The chemical problem at this site was to cover a mixed surface: a beta strand with backbone groups available for hydrogen bonding, nonpolar side chains on that strand and a neighboring helix, and arginines and acidic residues scattered around them. The target was FERM domain-containing protein 4A-like isoform X1 from Penaeus vannamei, possibly just one domain of it, and the binder was a 73-residue miniprotein.

Target sequence: MMSSLVEALQVSPARTRRRKPAVAHNLYRGVVRSKMSVGVRVEVVLLDDRRLQVGVGPRLLTQELLAMVASHFTLKEHQYFSLAVVDNTGHYQWLTHDRRVVDHDVVRALNGAPVTMYFLVK

Starting binder: MKRKEKLKKFKEMKQFLQEEGTKPKPIVLNNGNLGLVYDVNKKNSMLVYFDDDDDPEEVVKEAKEMFLEIRNQ

Co-folded model of the target and the binder:
């Protein structure tokens, strides 16, 4: 789900965050946030620069995310589109439709950081 | 039990978004989970959904914070 805005959670090494935080840190547990939070923050960028922000949990498939994008933006002929992430060499890497978003190497390489994806014709 | 808490938090989030002046649209994902889609500003929309593995209270808390973050950009 929604990863980590700026807060939240309750688990381990867990036990230590109960204290009033040294908020300077990131709030909450933001500790690094994402571990107890839901998923990875994803930003899907469309060709006209509109963006869909979504927290992607561990089981969401690429094709489900594509369907969310197409449905929300009322896109016709969306069967020609896929999602791409730019890897550390600057090349677009396509996500596989029937695979979980978070299981792609290019997503895992970001180590829980927010991911920008591009909704493009493949 | 989990379904009741998810529904309660879904309604809480929807009400929050309406009070903030957005027009949230309910959606149902392929696996039956509930979600909300809404515009935050001219360029950014957001989708929040409630997965069975997630704490719905944390989902709402994070979604509210992200909404405010994006709106202040």
């Amino acid at each position: 789900m929604m990863s980590s805005l700026v807060e939240a959670l309750q688990v381990s090494p867990a036990r230590t965050r109960r204290r009033k935080p040294a908020v300077a840190h990131n709030l909450y547990r933001g500790v690094v946030r994402s571990k107890m939070s839901v998923g990875v923050r994803v930003e899907v960028v469309l060709l006209d620069d509109r963006r869909l922000q979504v927290g992607v949990g561990p089981r969401l498939l690429t094709q489900e995310l594509l369907a969310m994008v197409a449905s929300h933006f009322t896109l016709k002929e969306h069967q020609y589109f896929s999602l791409a992430v730019v890897d550390n060499t600057g090349h677009y890497q396509w996500l596989t439709h029937d695979r979980r978003v978070v299981d792609h190497d290019v997503v895992r390489a970001l180590n829980g950081a927010p991911v920008t994806m591009y909704f493009l014709v493949k | 039990m989990k379904r009741k808490e998810k529904l309660k938090k879904f309604k809480e989030m929807k009400q929050f978004l309406q009070e903030e002046g957005t027009k949230p649209k309910p959606i149902v994902l392929n696996n039956g989970n509930l979600g909300l889609v809404y515009d935050v500003n001219k360029k950014n929309s957001m989708l929040v959904y409630f997965d069975d593995d997630d704490d719905p209270e944390e989902v709402v808390k994070e979604a509210k914070e992200m909404f405010l973050e994006i709106r202040n950009q």

Nothing here was measured: the structures were predicted, and each substitution's effect was inferred from how the prediction scored the interface.

In the starting model, the binder's third strand paired with the target's strand, with Lys43, Ser45 and Leu47 making backbone hydrogen bonds to target Arg51 and Gln53. The binder's first two strands rested against target Met68 and His72, while its second helix reached target Ser37, Val38 and Arg41. Each trial made one substitution in the current lead, meaning the best binder up to that point, and was compared with it.

Trial 1, Tyr49Trp, gave a large predicted loss. On the binder's third strand, tyrosine had packed against target Val54 and hydrogen-bonded to the backbone of target Gly57. Tryptophan is bulkier and has no hydroxyl, so it may have been unable to reproduce that arrangement. The variant could not be placed on the target with confidence.

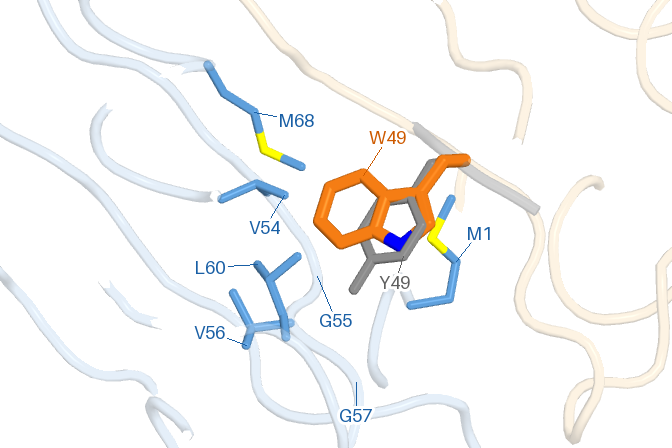
Tyr49Trp overlaid on the earlier pose near target Val54, Gly57 and Met68, with the old side chain in gray, the new one in orange and target residues in blue. Dashes in these pictures mark polar contacts in a single prediction; the description keeps to bonds found in a majority of the models.

In trial 2, Asp54Val came out far ahead in the prediction and became the current lead. This binder loop position lay against target Val38 both before and after, so no new partner accounted for the gain. A plausible reading is that a carboxylate pays to shed water beside a nonpolar side chain, whereas valine sits there comfortably.

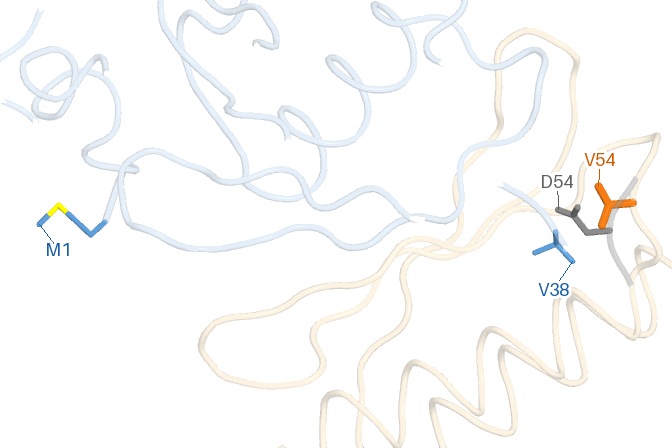
Asp54Val with target Met1 and Val38.

Ser45Pro, in trial 3, was expected to reduce affinity sharply. Serine sat within the binder's pairing strand, making backbone hydrogen bonds to target Arg51 and Gln53 and both bonding to and packing against target His72. Proline has no backbone NH to donate and tends to distort strands, which probably explains why no reliable complex emerged.

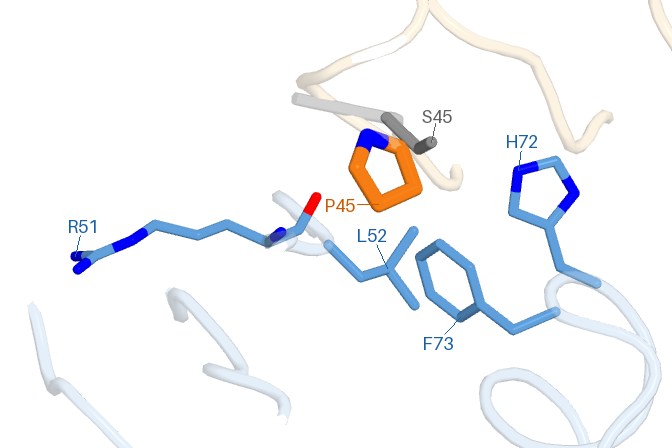
Ser45Pro overlaid on the earlier pose beside target Arg51, Leu52, His72 and Phe73.

Trial 4 tested Val37Glu, which was far inferior by the score. Valine, on the binder's second strand, had rested against target His72, close to target Leu52 and Met68. With glutamate the binding mode became uncertain, presumably because this largely nonpolar patch offered little compensation for burying a charge.

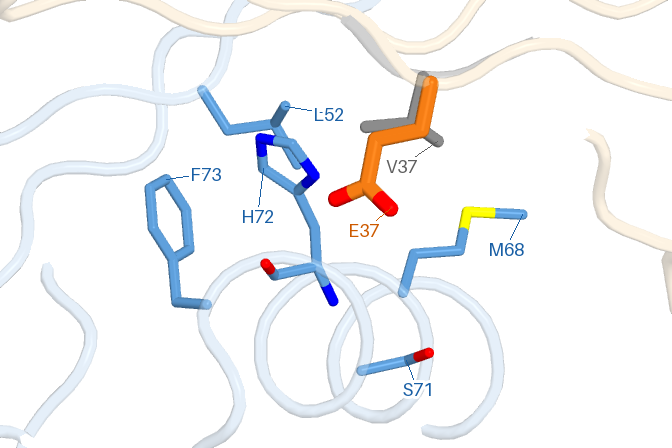
Val37Glu overlaid on the earlier pose among target Leu52, Met68, His72 and Phe73.

Asp39Asn, in trial 5, left the prediction essentially unchanged. Aspartate, also on the second strand, had hydrogen-bonded to target His72, whereas asparagine only grazed it. That bond apparently contributed little, and the current lead kept its aspartate.

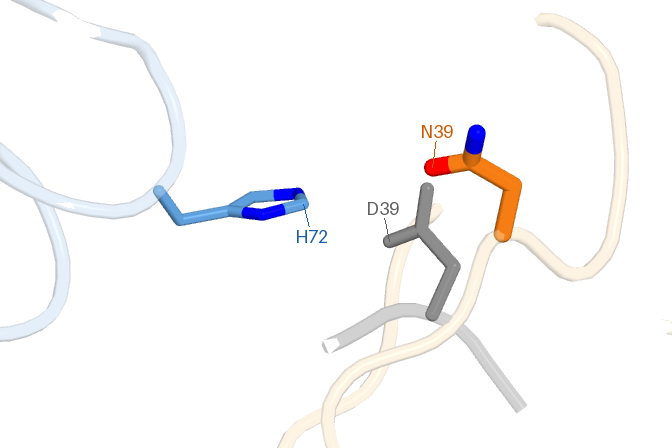
Asp39Asn next to target His72.

With Met66Phe, trial 6 produced a predicted loss. Methionine, on the binder's second helix, had packed against target Met36 and Arg41. Phenylalanine kept Arg41 and reached target Gln53 in place of Met36, but the pose shifted and binder Ile70 lost its own contact with Gln53. The rigid ring seems to have displaced useful packing that the flexible methionine had allowed.

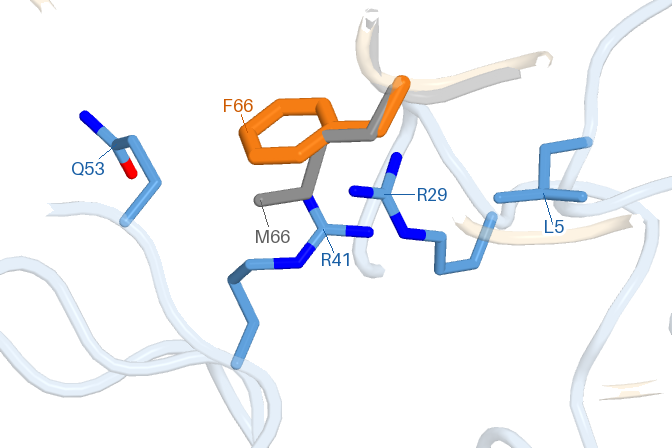
Met66Phe near target Arg41 and Gln53, with the old binder overlaid on the new pose.

In trial 7, Lys25Tyr came out far behind in the prediction. Neither residue at this position on the binder's first strand made a consistent contact with the target, so the contacts did not explain the result. An effect on the binder's own fold was possible but not demonstrated.

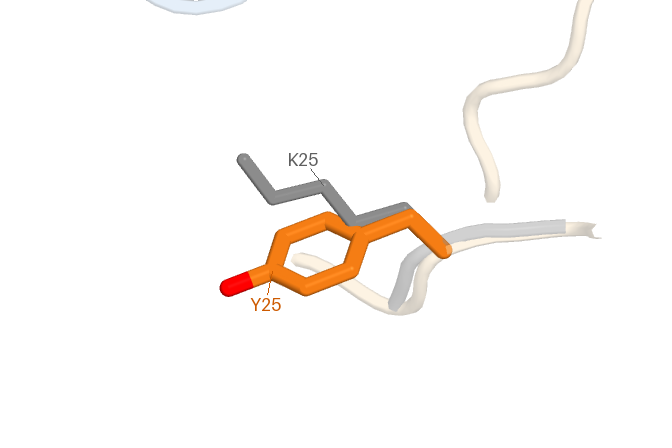
Lys25Tyr with the old binder overlaid on the new pose and no target residue near enough to show.

Trial 8, Ser45Glu, was expected to reduce affinity greatly, and the modelled complex was no longer dependable. Unlike proline, glutamate could in principle keep serine's backbone bonds to target Arg51 and Gln53. The likelier trouble was its side chain, which would have replaced the hydroxyl at target His72 with a negative charge close to target Leu52 and Phe73.

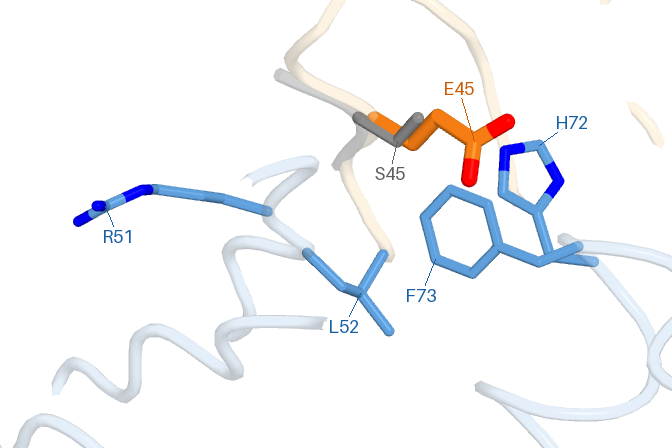
Ser45Glu overlaid on the earlier pose beside target Arg51, Leu52, His72 and Phe73.

Asp51Ser, in trial 9, was about level by the score. The binder loop gave up a salt bridge to target Arg59, and serine found no stable partner. Meanwhile the pose moved, bringing binder Tyr49 against target Leu60 and Met68 and binder Asp53 against target Pro58. Either the bridge was worth little or the new packing offset its removal.

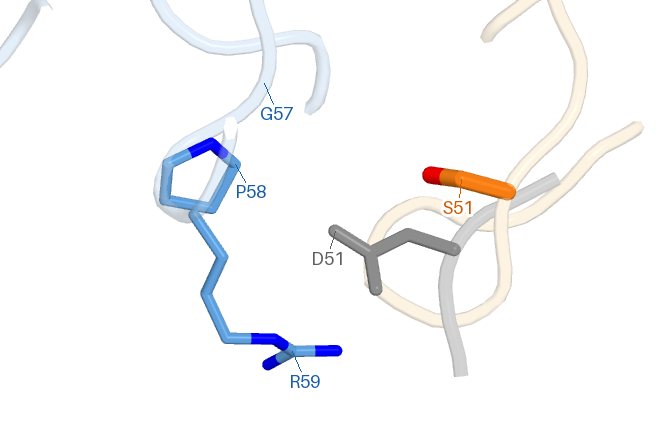
Asp51Ser near target Gly57, Pro58 and Arg59.

Trial 10 introduced Tyr49Val, a large predicted loss. Valine suits strands, but it is short and has no hydroxyl to replace tyrosine's bond to the backbone of target Gly57, and the prediction found no convincing placement. With both a larger and a smaller replacement faring badly, the position appeared to need tyrosine's particular reach and hydrogen bonding.

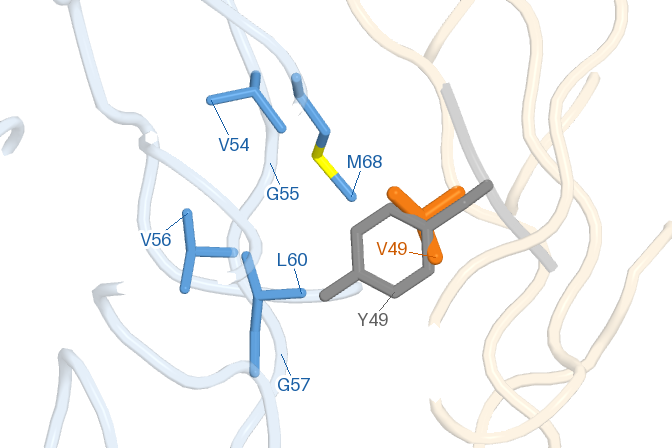
Tyr49Val overlaid on the earlier pose near target Val54, Gly57, Leu60 and Met68.

In trial 11, Asp51Phe came out neither ahead nor behind in the prediction. The ring traded the salt bridge with target Arg59 for packing against target Val38, Gly39, Gly57 and Pro58. Since aspartate, serine and phenylalanine all performed alike, this loop position looked permissive, and touching more of the target was not enough to displace the current lead.

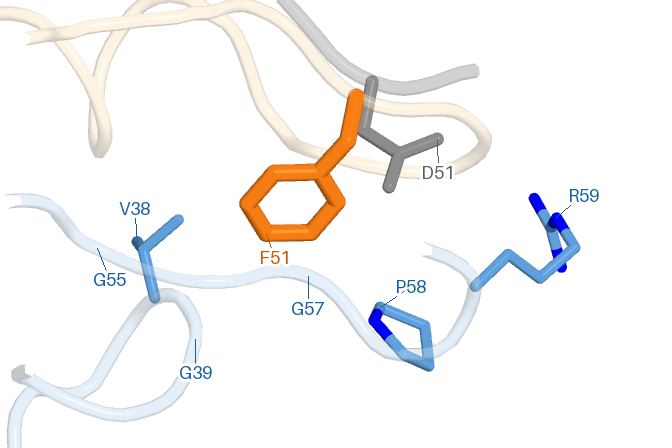
Asp51Phe among target Val38, Gly39, Gly57, Pro58 and Arg59.

Asn30His, in trial 12, brought no appreciable predicted change. Asparagine in this binder loop had hydrogen-bonded to target Glu64 and packed against it. Histidine retained the packing and had a hydrogen bond involving the backbone, so it seemed to fill much the same role.

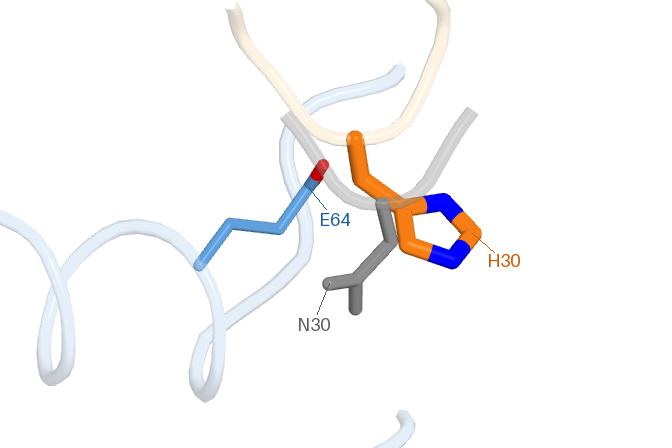
Asn30His beside target Glu64.

Trial 13, Lys42Arg, was expected to leave affinity about where it was. Both side chains only brushed target Arg50 from a binder loop. The swap preserved the charge at a position with almost no part in the interface, consistent with the flat result.

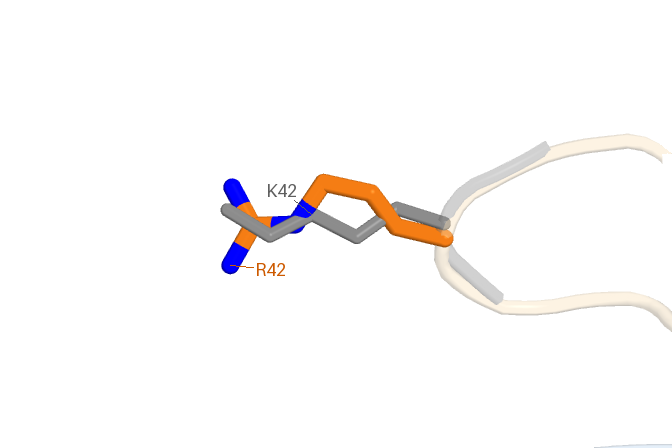
Lys42Arg with the old binder overlaid on the new pose and no target residue within drawing range.

In trial 14, Ser45Tyr was roughly equal to the current lead by the score. Tyrosine kept the backbone bonds to target Arg51 and Gln53, packed against target Leu46, Arg50, Leu52 and His72, and hydrogen-bonded to Arg50 instead of His72. The pose shifted: binder Asp39 gained a salt bridge and Lys42 a backbone hydrogen bond with target Arg50, and binder Asn44 settled against target Gln53, while binder Lys43 stopped packing on target Arg51.

Serine was retained, but the tie was informative. There was room for a large neutral residue at this position, so bulk alone was an unlikely reason for glutamate's earlier loss.

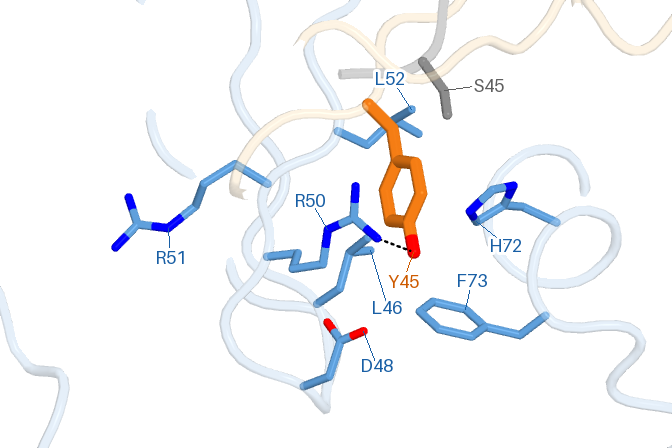
Ser45Tyr among target Leu46, Arg50, Arg51, Leu52 and His72.

Asp52Asn, in trial 15, yielded neither a predicted gain nor a loss. This binder loop aspartate had only fleeting contact with target Arg59, and asparagine had no regular partner. Removing the charge presumably cost little because it had hardly been engaged.

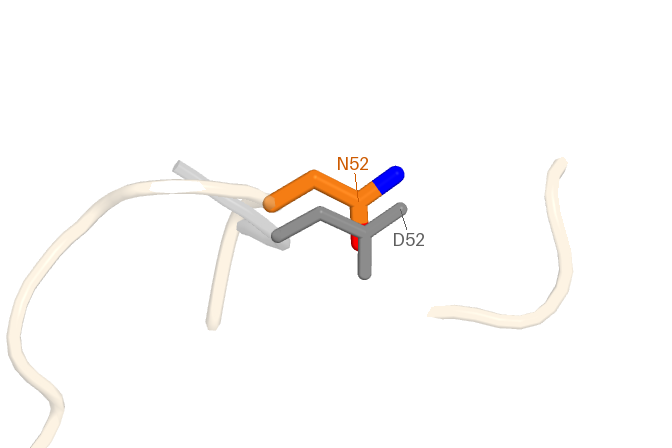
Asp52Asn with the old binder overlaid on the new pose and no target residue close enough to appear.

Trial 16 made the substitution Asn44Asp, which fell far behind in the prediction. On the binder's pairing strand, aspartate preserved asparagine's hydrogen bond to target Gln53 but placed a negative charge near target Glu43. The two side chains are almost identical in shape, making electrostatic repulsion the most likely cause.

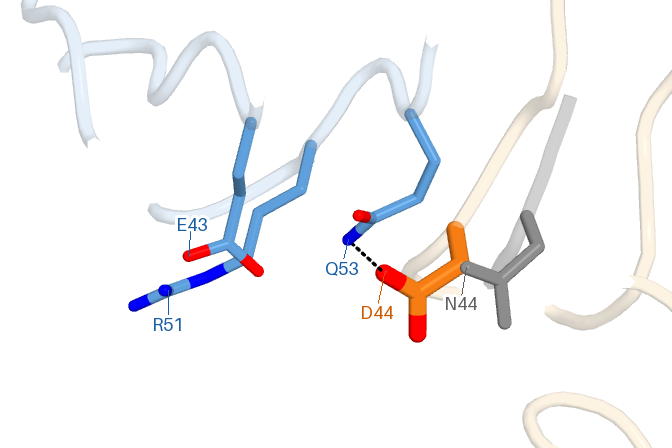
Asn44Asp near target Glu43, Arg51 and Gln53.

In trial 17, Val37Ile was superior by the score and became the current lead, carrying Asp54Val along with it. Valine had packed against target His72; isoleucine, with a shift in pose, touched target Leu52 as well. One extra carbon probably filled the space between the target's strand and helix more completely while keeping the branched shape that strands favor. This fitted the earlier loss with glutamate, as both results suggested a preference for nonpolar packing.

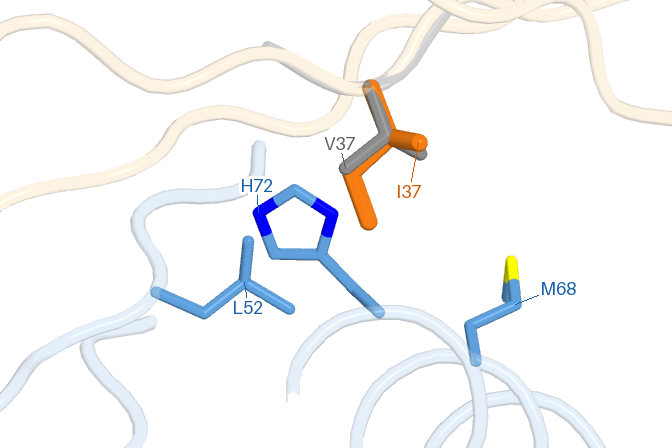
Val37Ile beside target Leu52, Met68 and His72, with the old binder overlaid on the new pose.

Trial 18 repeated Ser45Pro, now alongside Ile37, and again gave a large predicted loss. Serine had still been making its backbone bonds to target Arg51 and Gln53 and its hydrogen bond to target His72, and the proline variant again lacked a trustworthy pose. Better packing nearby apparently could not make up for interrupted strand pairing.

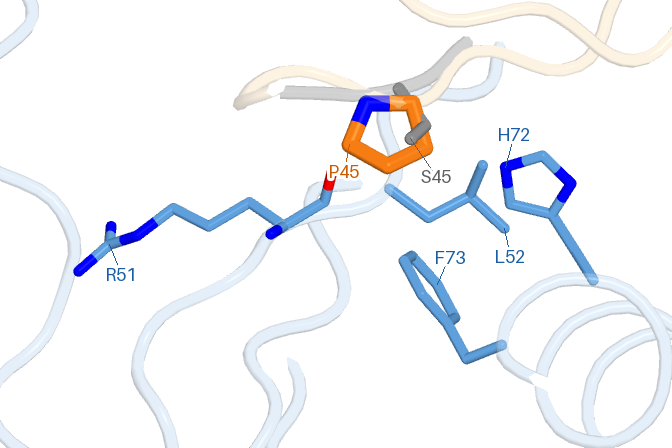
Ser45Pro overlaid on the preceding design's pose with target Arg51, Leu52, His72 and Phe73.

Glu62Met, in trial 19, came out about even in the prediction and was not carried forward. Both residues packed against target Val38 from the binder's second helix, and a shift in pose brought binder Tyr49 onto target Val54. Removing an acid beside target Val38 therefore did not help everywhere, perhaps because glutamate is long enough to pack with its methylenes while keeping its charge in water.

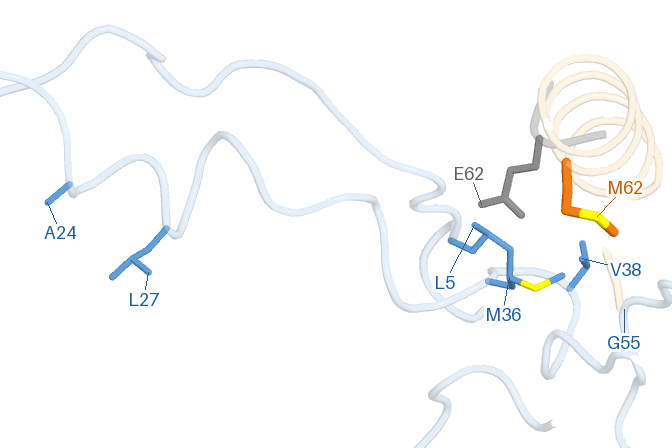
Glu62Met near target Met36, Val38 and Gly55.

The best design overall was the lead from trial 17, containing Asp54Val and Val37Ile. It was far superior to the start by the score, and its interface was predicted with confidence.

Final binder: MKRKEKLKKFKEMKQFLQEEGTKPKPIVLNNGNLGLIYDVNKKNSMLVYFDDDVDPEEVVKEAKEMFLEIRNQ

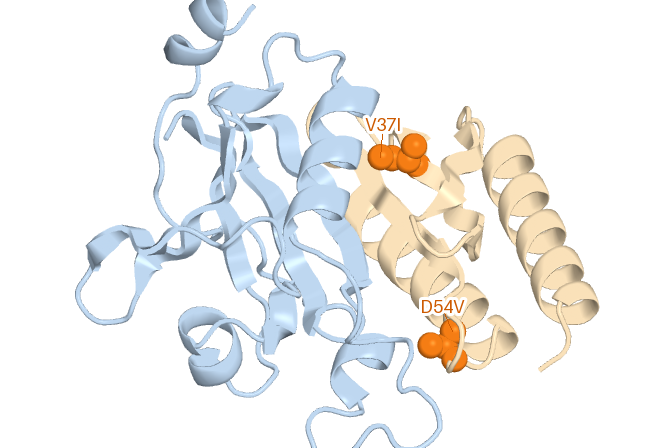
The whole final complex, with the target in pale blue, the binder in pale orange and the side chains that differ from the start as orange spheres.

For this target, the predictions favored intact pairing of binder Lys43, Ser45 and Leu47 with the strand bearing target Arg51 and Gln53. Binder position 45 accepted neutral serine or tyrosine, position 44 preferred an amide to an acid, and position 49 did best with tyrosine bonding to the backbone of target Gly57.

Around that strand, they favored aliphatic packing: isoleucine at binder position 37 against target Leu52 and His72, and flexible methionine at binder position 66 against target Arg41. Valine was preferred to aspartate at binder position 54, although its contact with target Val38 was not among those seen in the final model. Binder Ile27, Leu29 and Leu47 covered target Met68, binder Ile70 lay on target Gln53, and binder Lys43 and Glu69 formed salt bridges with target Asp49 and Arg41, respectively, but none of these was tested by substitution.

Binder positions 30, 39, 42, 51, 52 and 62 tolerated the replacements tried without a predicted gain. The substitutions the predictions argued against were proline at binder position 45, acids at 37, 44 or 45, tryptophan or valine at 49, phenylalanine at 66 and, for reasons the contacts did not reveal, tyrosine at 25.